Variants of a minibinder against arsenate reductase

The target, arsenate reductase: MPSNIQIFGFHDCPDTRKALRFFAERRIAVHFVDLSERPASKGELKRFADRFGPAAVVDKGGATYKAMGLRVALDSPQRLLERALAEPRLLRTPLVRNGGKVTVGHTPDEWQAWVEADKKPPSAGAKPA

The starting minibinder: SKNLTEAEKIRLLKDFLFDVDQLTKSFRRKMARKGLSEAERIRIERSFIRDMEDLIEDYEAAQ

Here is the predicted structure of the unmutated complex.
Amino acid sequence: MPSNIQIFGFHDCPDTRKALRFFAERRIAVHFVDLSERPASKGELKRFADRFGPAAVVDKGGATYKAMGLRVALDSPQRLLERALAEPRLLRTPLVRNGGKVTVGHTPDEWQAWVEADKKPPSAGAKPA
Amino acid sequence: SKNLTEAEKIRLLKDFLFDVDQLTKSFRRKMARKGLSEAERIRIERSFIRDMEDLIEDYEAAQ
């Protein structure tokens, strides 16, 4: 049973709403960070960027990315991440964290795997010598 | 798809009601902040209305 799910997103983001519903249906407590109220911190984004790369946390298909002219700016991945710290509408939401595990965007299969893993004994994954 | 089963219709309604509840709770928390200016209050109200209209449009489009 995941004990502390953190979700970063926006109420007007359909994929954010899907994540909120996913965990609520399973009676799993969620700490929702409403990015319309505050940006994510550098430390908060670091886990996502380290796992997936800085460019993967940015929604390159979104209206904000287009409005900021970033398709022609050719920013480095690190520069894109810095821009997303200042403008959370650049992020691919939801960003979901379960302890050290993270996902970007709508990934219900991975969230389901988290739920299933918490029901099983931890010794199942040991590699034999 | 516009050829939804009854179970799918019930599911869409439950999802819609959950989203409305979440949006309403967020709106009430924002409006309860101390020291809101009139301009801030208006911005929060307009954002709530827009987000609610989006929820309704998404629900109707899924029918």
């Amino acid at each position: 049973m995941p004990s502390n799910i953190q979700i970063f997103g926006f109420h007007d983001c359909p994929d954010t709403r899907k994540a909120l519903r996913f965990f609520a249906e399973r009676r799993i407590a969620v700490h929702f960070v409403d990015l319309s109220e505050r940006p994510a911190s550098k430390g908060e984004l670091k886990r996502f960027a380290d796992r997936f790369g800085p460019a993967a946390v940015v929604d390159k298909g979104g209206a904000t990315y287009k409005a900021m002219g970033l398709r022609v700016a050719l920013d480095s991945p690190q520069r894109l991440l810095e821009r997303a710290l200042a403008e959370p509408r650049l992020l691919r939401t939801p960003l979901v964290r379960n302890g050290g595990k993270v996902t970007v965007g709508h990934t219900p299969d991975e969230w389901q795997a988290w739920v299933e893993a918490d029901k099983k004994p931890p010794s199942a994954g040991a590699k034999p010598a | 798809s516009k050829n939804l089963t009854e179970a799918e219709k019930i599911r869409l309604l439950k999802d819609f009601l959950f989203d409305v509840d979440q949006l309403t709770k967020s709106f009430r928390r924002k409006m309860a902040r101390k020291g809101l200016s009139e301009a801030e209050r208006i911005r929060i109200e307009r954002s709530f209305i827009r987000d609610m209209e989006d929820l309704i449009e998404d629900y109707e489009a899924a029918q």

All structures and binding effects here were predicted by computer, and none was measured.

Step 1. The mutation L23H put histidine in place of a leucine in the binder's first helix that rested against target H11. Predicted affinity was far lower than for the starting design, which remained the current lead. The variant could not be placed on the target with confidence. A nonpolar side chain may suit the ring of H11 better than a second polar ring does.

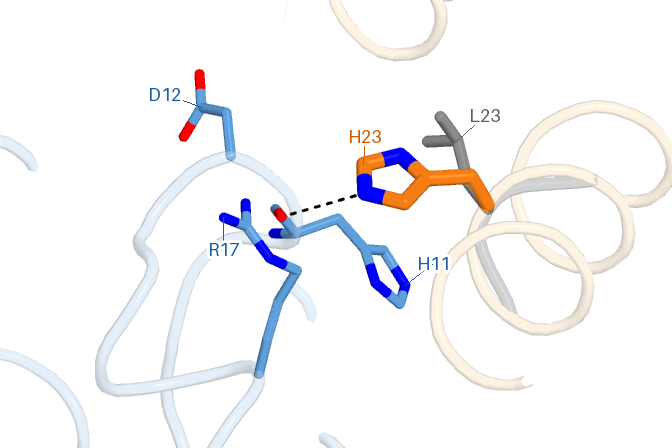
L23H, with the old side chain in gray, the new one in orange, and target H11, D12 and R17 in blue. Throughout, dashed lines are the polar contacts of just the one model drawn; a bond that most other predictions lack is treated as absent in the text.

Step 2. Next door, Q22H replaced a glutamine that only grazed target H11. The variant came out far behind in the prediction and had no reliable binding position. So faint a contact hardly explains the loss, though a rigid ring may have fitted poorly where glutamine could bend.

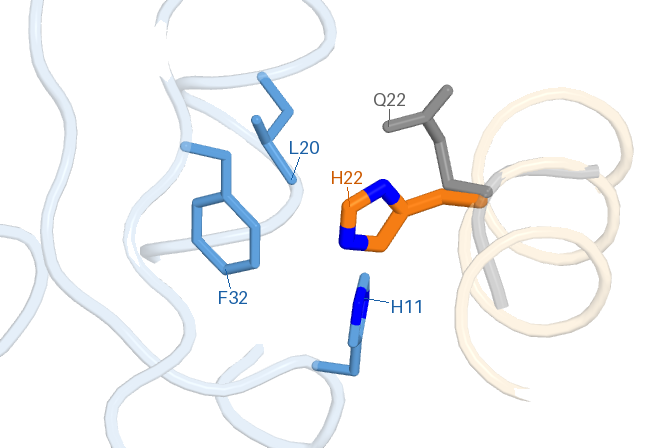
Q22H overlaid on the earlier design's pose, near target H11, L20 and F32.

Step 3. D19E lengthened a first-helix aspartate that lay against target R17 and R21 and formed salt bridges with both. This design was predicted to bind more weakly than the current lead, and its placement was uncertain. Glutamate keeps the negative charge and adds one carbon, so the likely issue was geometry: the shorter acid may sit better between the two arginines.

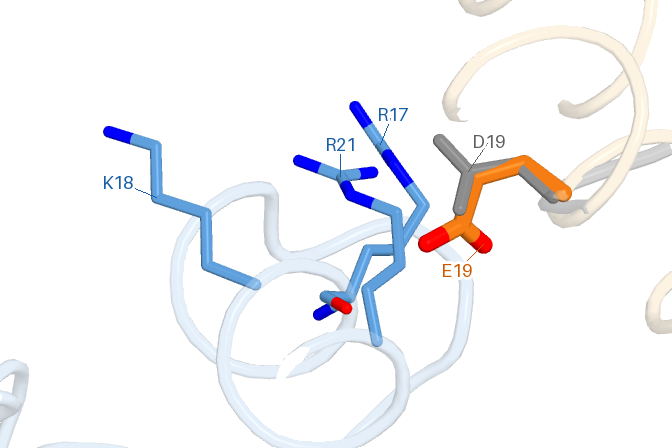
D19E overlaid on the earlier design's pose, with target R17, K18 and R21.

Step 4. R33H+L55I changed a loop arginine that paired with target E37 and a second-helix leucine that touched target R17. Predicted affinity was much higher, and the double mutant became the current lead. H33 made no lasting target contact, while I55 still leaned on R17. Elsewhere, binder D51 now touched target H11, and binder D54 touched target D12. The second helix may have settled more snugly, but neither mutation was tried alone, so neither can take the credit.

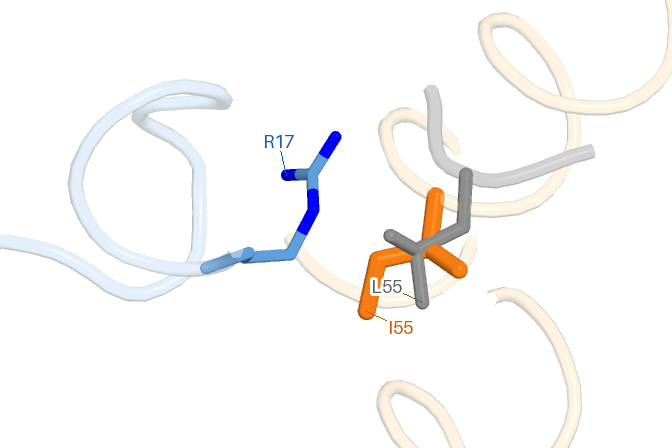
The L55I mutation beside target R17.

Step 5. Q22G removed the first-helix side chain that just brushed target H11. The prediction put this variant far behind the current lead. G22 had no consistent contact with the target. Glycine tends to destabilize helices, and since histidine also fared poorly here, glutamine may offer a useful combination of helix support and an adaptable shape.

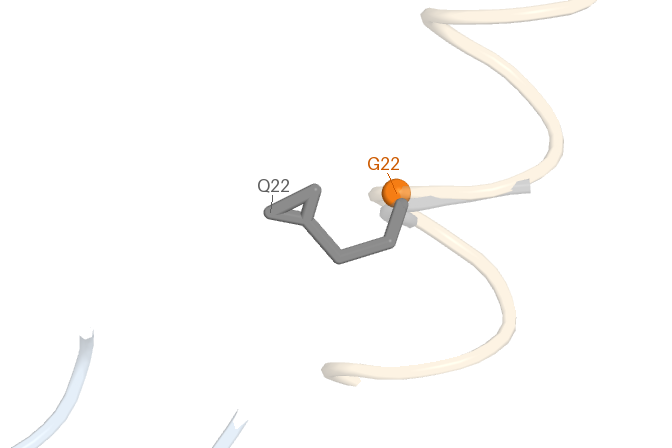
A close-up of Q22G, with no target residue near enough to draw.

Step 6. F18Y+L23Y placed two tyrosines on the first helix, where F18 had nestled against target L20, R21 and A24, and L23 against target H11. The pair was predicted to bind much more weakly, and no dependable model of the complex emerged. Both mutations brought a polar hydroxyl to a nonpolar position, and L23Y also added considerable bulk. Either could have disturbed the fit.

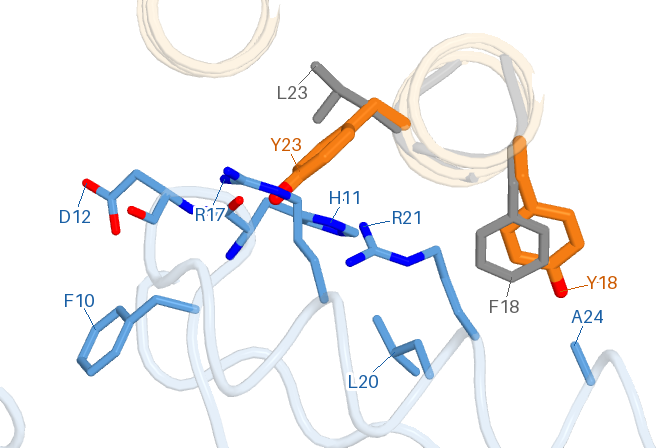
F18Y+L23Y overlaid on the earlier design's pose, with target residues including H11, L20, R21 and A24.

Step 7. In the second helix, D58M exchanged an aspartate that formed a salt bridge with target R17 for methionine. Predicted affinity was far lower, and the binder's position became unclear. Methionine is uncharged and cannot pair with arginine in the same way, so the missing salt bridge was the probable cause.

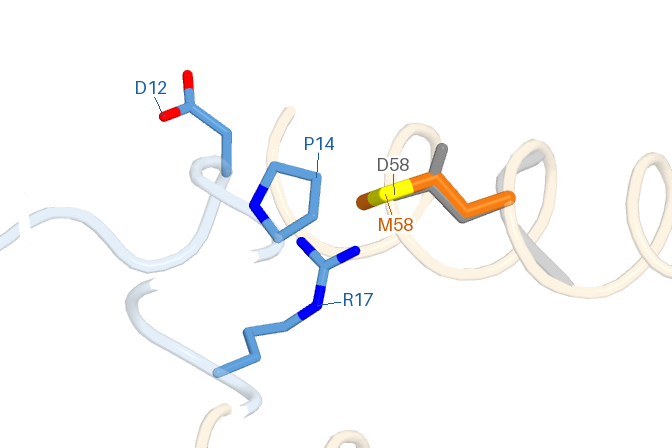
D58M overlaid on the earlier design's pose, near target D12, P14 and R17.

Step 8. F18Y, now on its own, added a hydroxyl to the binder ring that sat on target L20, R21 and A24. It came out far behind in the prediction, without a trustworthy pose. Leucine, alanine and the carbon stem of arginine make a greasy patch, where a hydroxyl might lose its water without finding a hydrogen-bond partner. Because F18Y alone was enough for a large loss, the role of L23Y in step 6 stayed unresolved.

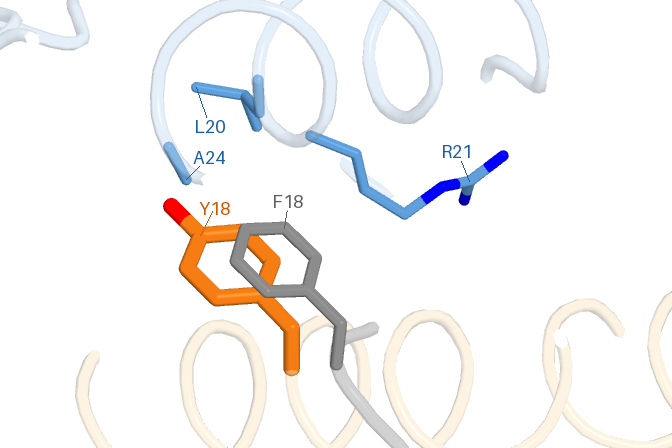
F18Y among target L20, R21 and A24.

Step 9. D15H altered a first-helix aspartate with mixed surroundings: it touched target R21 and formed a salt bridge with it, but also lay near the negative charge of target E25. The result was much lower predicted affinity and an uncertain placement. Pairing with R21 was apparently worth more than any relief from the repulsion with E25.

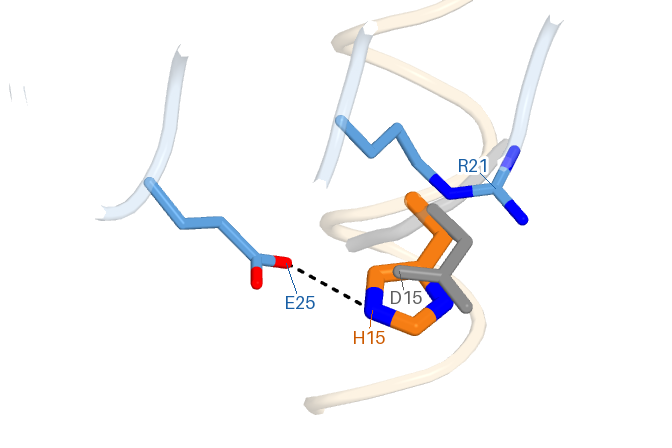
D15H with target R21 and E25.

Step 10. S47R put a long, positive side chain on the second helix, replacing a serine that had no regular contact with the target. The variant was predicted to bind much more tightly and took over as the current lead. R47 formed a salt bridge with target D12, although it also approached the positive target R89. The new attraction seems to have outweighed that repulsion, and it may also have offset the binder's own acids near D12.

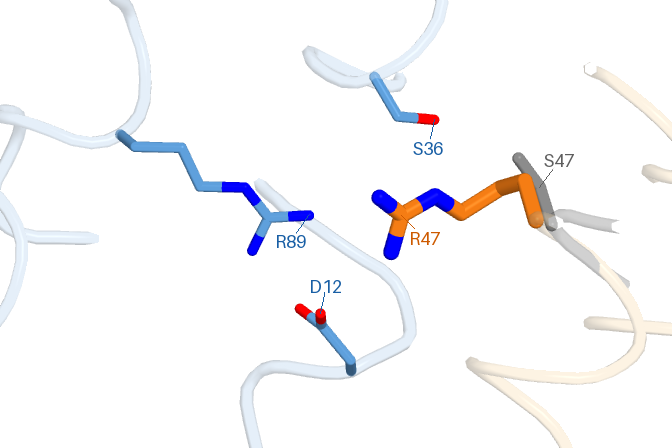
S47R with target D12, S36 and R89.

Step 11. R47H swapped that arginine, paired with target D12 and close to target R89, for histidine. Predicted affinity was lower, so R47 stayed. H47 only skimmed target S36, and the salt bridge was gone. Histidine is shorter and mostly neutral, which probably left it without the reach or the charge to engage D12.

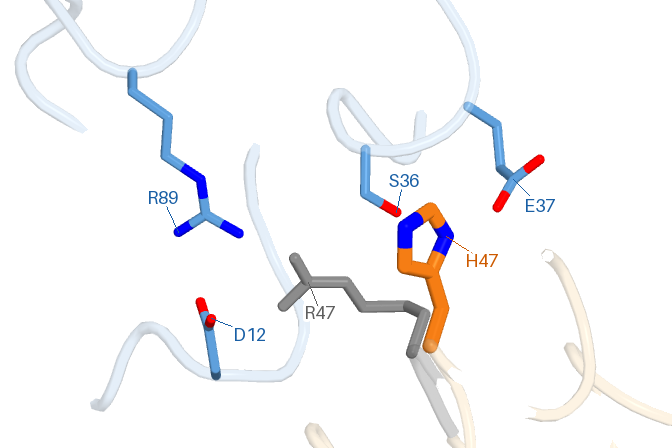
R47H near target D12, S36, E37 and R89.

Step 12. F27N turned a first-helix phenylalanine with no persistent target contact into a small polar residue. The prediction was about level with the current lead, and the mutation was not kept. N27 did not engage the target either, which likely explains why such a large chemical change mattered so little.

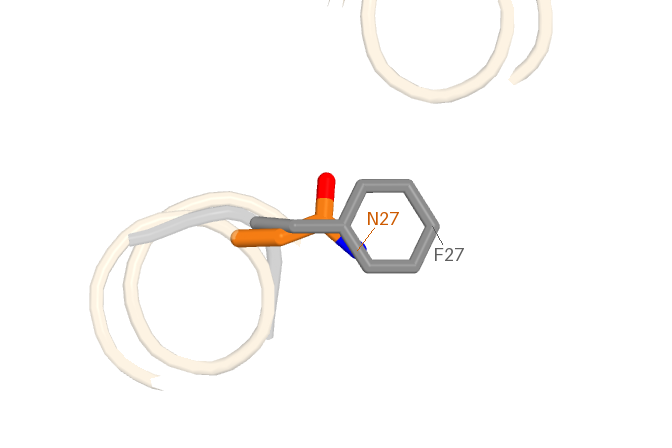
A close-up of F27N, with no target residue within drawing range.

Step 13. R11N+K30N neutralized two positive residues at opposite ends of the first helix. R11 had paired with target E25, while K30 had bridged target D34 and E37 and lain against the latter. The double mutant was predicted to bind far more weakly, and its binding position could not be established. These salt bridges may pin down the ends of the helix, though the step did not show whether one mutation or both caused the loss.

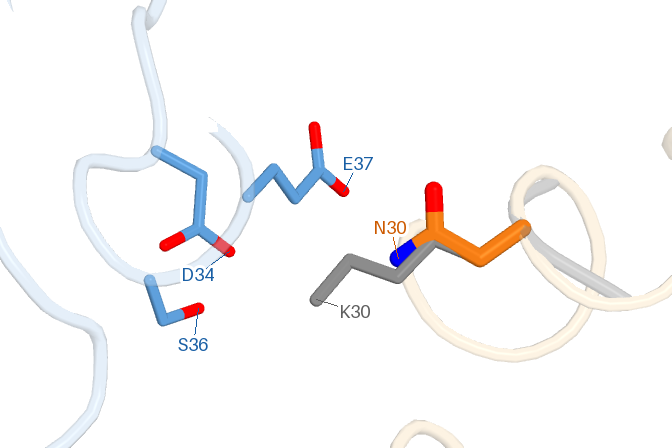
K30N overlaid on the earlier design's pose, with target D34, S36 and E37.

Step 14. R47Q tried glutamine in place of the second-helix arginine that bridged to target D12. It came out behind the current lead in the prediction. Q47 held no stable contact with the target. Serine, histidine and glutamine had now all trailed arginine, suggesting that polarity alone was insufficient and that this position benefited from a positive charge on a long side chain.

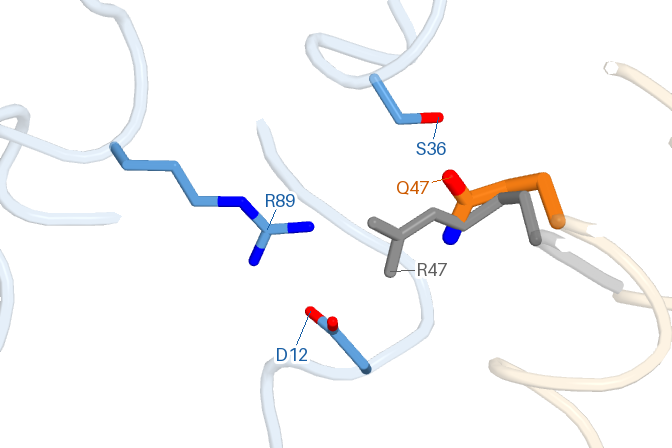
R47Q alongside target D12, S36 and R89.

Step 15. D54A trimmed a second-helix aspartate that touched target D12, itself an aspartate. Predicted affinity was higher, and this variant became the current lead. A54 still rested against D12, but without placing two negative charges together. Relief of that repulsion was the likely benefit, perhaps helped by alanine's preference for helices.

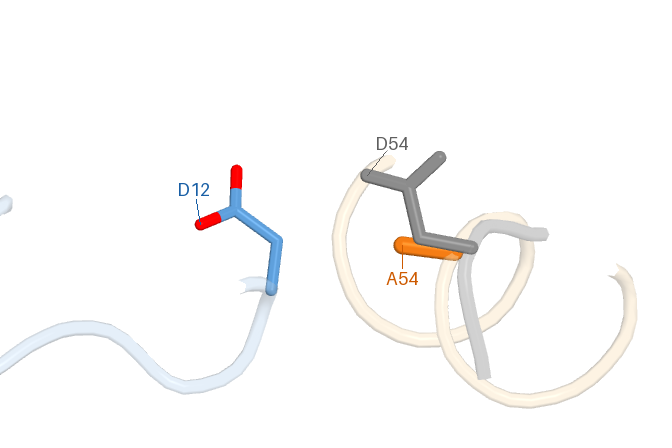
D54A next to target D12.

Step 16. I55M replaced the branched second-helix isoleucine lying against target R17 with a longer, more flexible methionine. Predicted affinity was essentially unchanged, and I55 was retained. M55 kept the contact with R17 and also reached target H11. The cost of holding a flexible side chain still may have cancelled any gain from the extra packing.

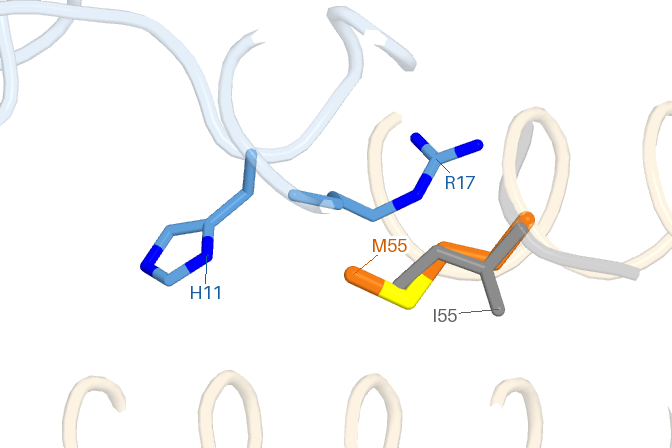
I55M with target H11 and R17.

Step 17. E40D shortened a glutamate near the start of the second helix that made no sustained contact with the target. The variant roughly tied with the current lead in the prediction and was not carried forward. D40 also stayed out of the interface, so an acid of either length presumably served equally well.

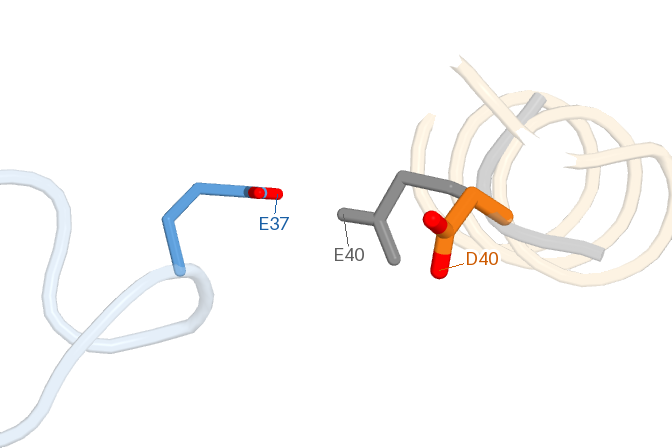
E40D shown with target E37.

Step 18. D51F put an aromatic ring in place of a second-helix aspartate that touched target H11 and sat near the like charge of target D12. It was predicted to bind about as tightly as the current lead, which stood. F51 packed against target H11, D12 and S36. Meanwhile, binder R47 lost its salt bridge with D12, moved away from target R89 and hydrogen-bonded to the backbone of S36, while binder R50 came near R89. The gains and losses plausibly balanced out.

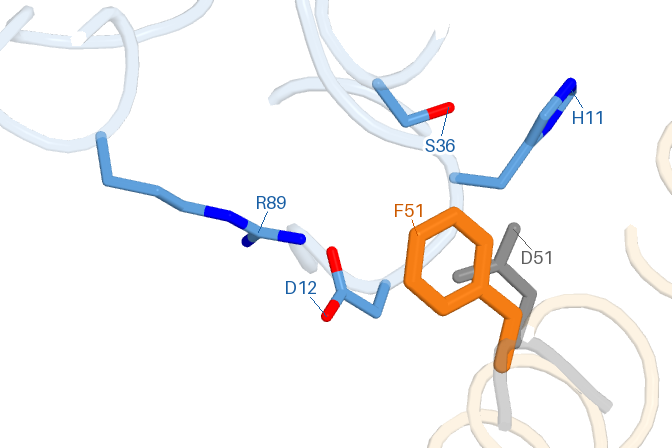
D51F among target H11, D12, S36 and R89.

The best design overall was the one from step 15, carrying R33H+S47R+D54A+L55I. It was predicted to bind far more tightly than the starting design, and its interface was modelled with confidence.

Its sequence: SKNLTEAEKIRLLKDFLFDVDQLTKSFRRKMAHKGLSEAERIRIERRFIRDMEAIIEDYEAAQ

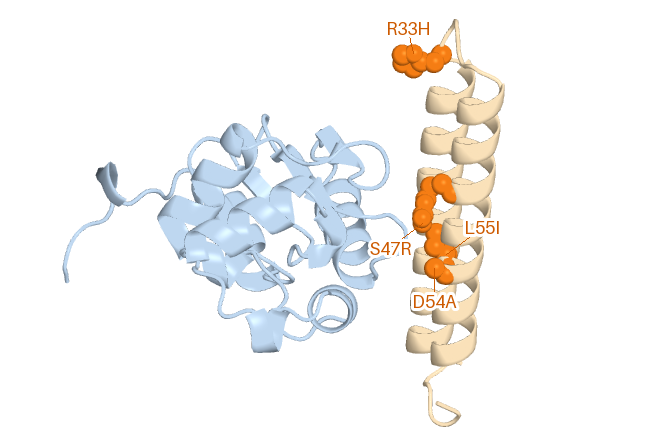
The whole final complex, with the target in pale blue, the binder in pale orange, and side chains that differ from the start as orange spheres.

Against this target, the predictions favored a binder with matching charges arranged around a few nonpolar contacts. Target R17 and R21 were best met by the binder's aspartates D15, D19 and D58, and at position 19 even glutamate fell short. The target's acids were met by long, positive side chains: binder R11 paired with E25, K30 with D34 and E37, and R47 with D12. Binder R43 also paired with target E37 in the final model, though it was never varied. The evidence was clearest for arginine at 47, since positions 11 and 30 were only changed together.

For packing, the predictions favored phenylalanine at binder position 18, against target L20, R21 and A24, and leucine at 23, against target H11. Isoleucine and methionine served about equally at 55, beside target R17, and a small neutral residue beat an acid at 54, next to target D12. Binder Q22 was worth keeping despite its slight contact, whereas positions 27 and 40 tolerated the mutations tried. The changes to avoid, as judged by predicted affinity, were polar rings at 18 or 23, histidine or glycine at 22, and neutral replacements for the charges at 15, 47 and 58 or at 11 and 30 together.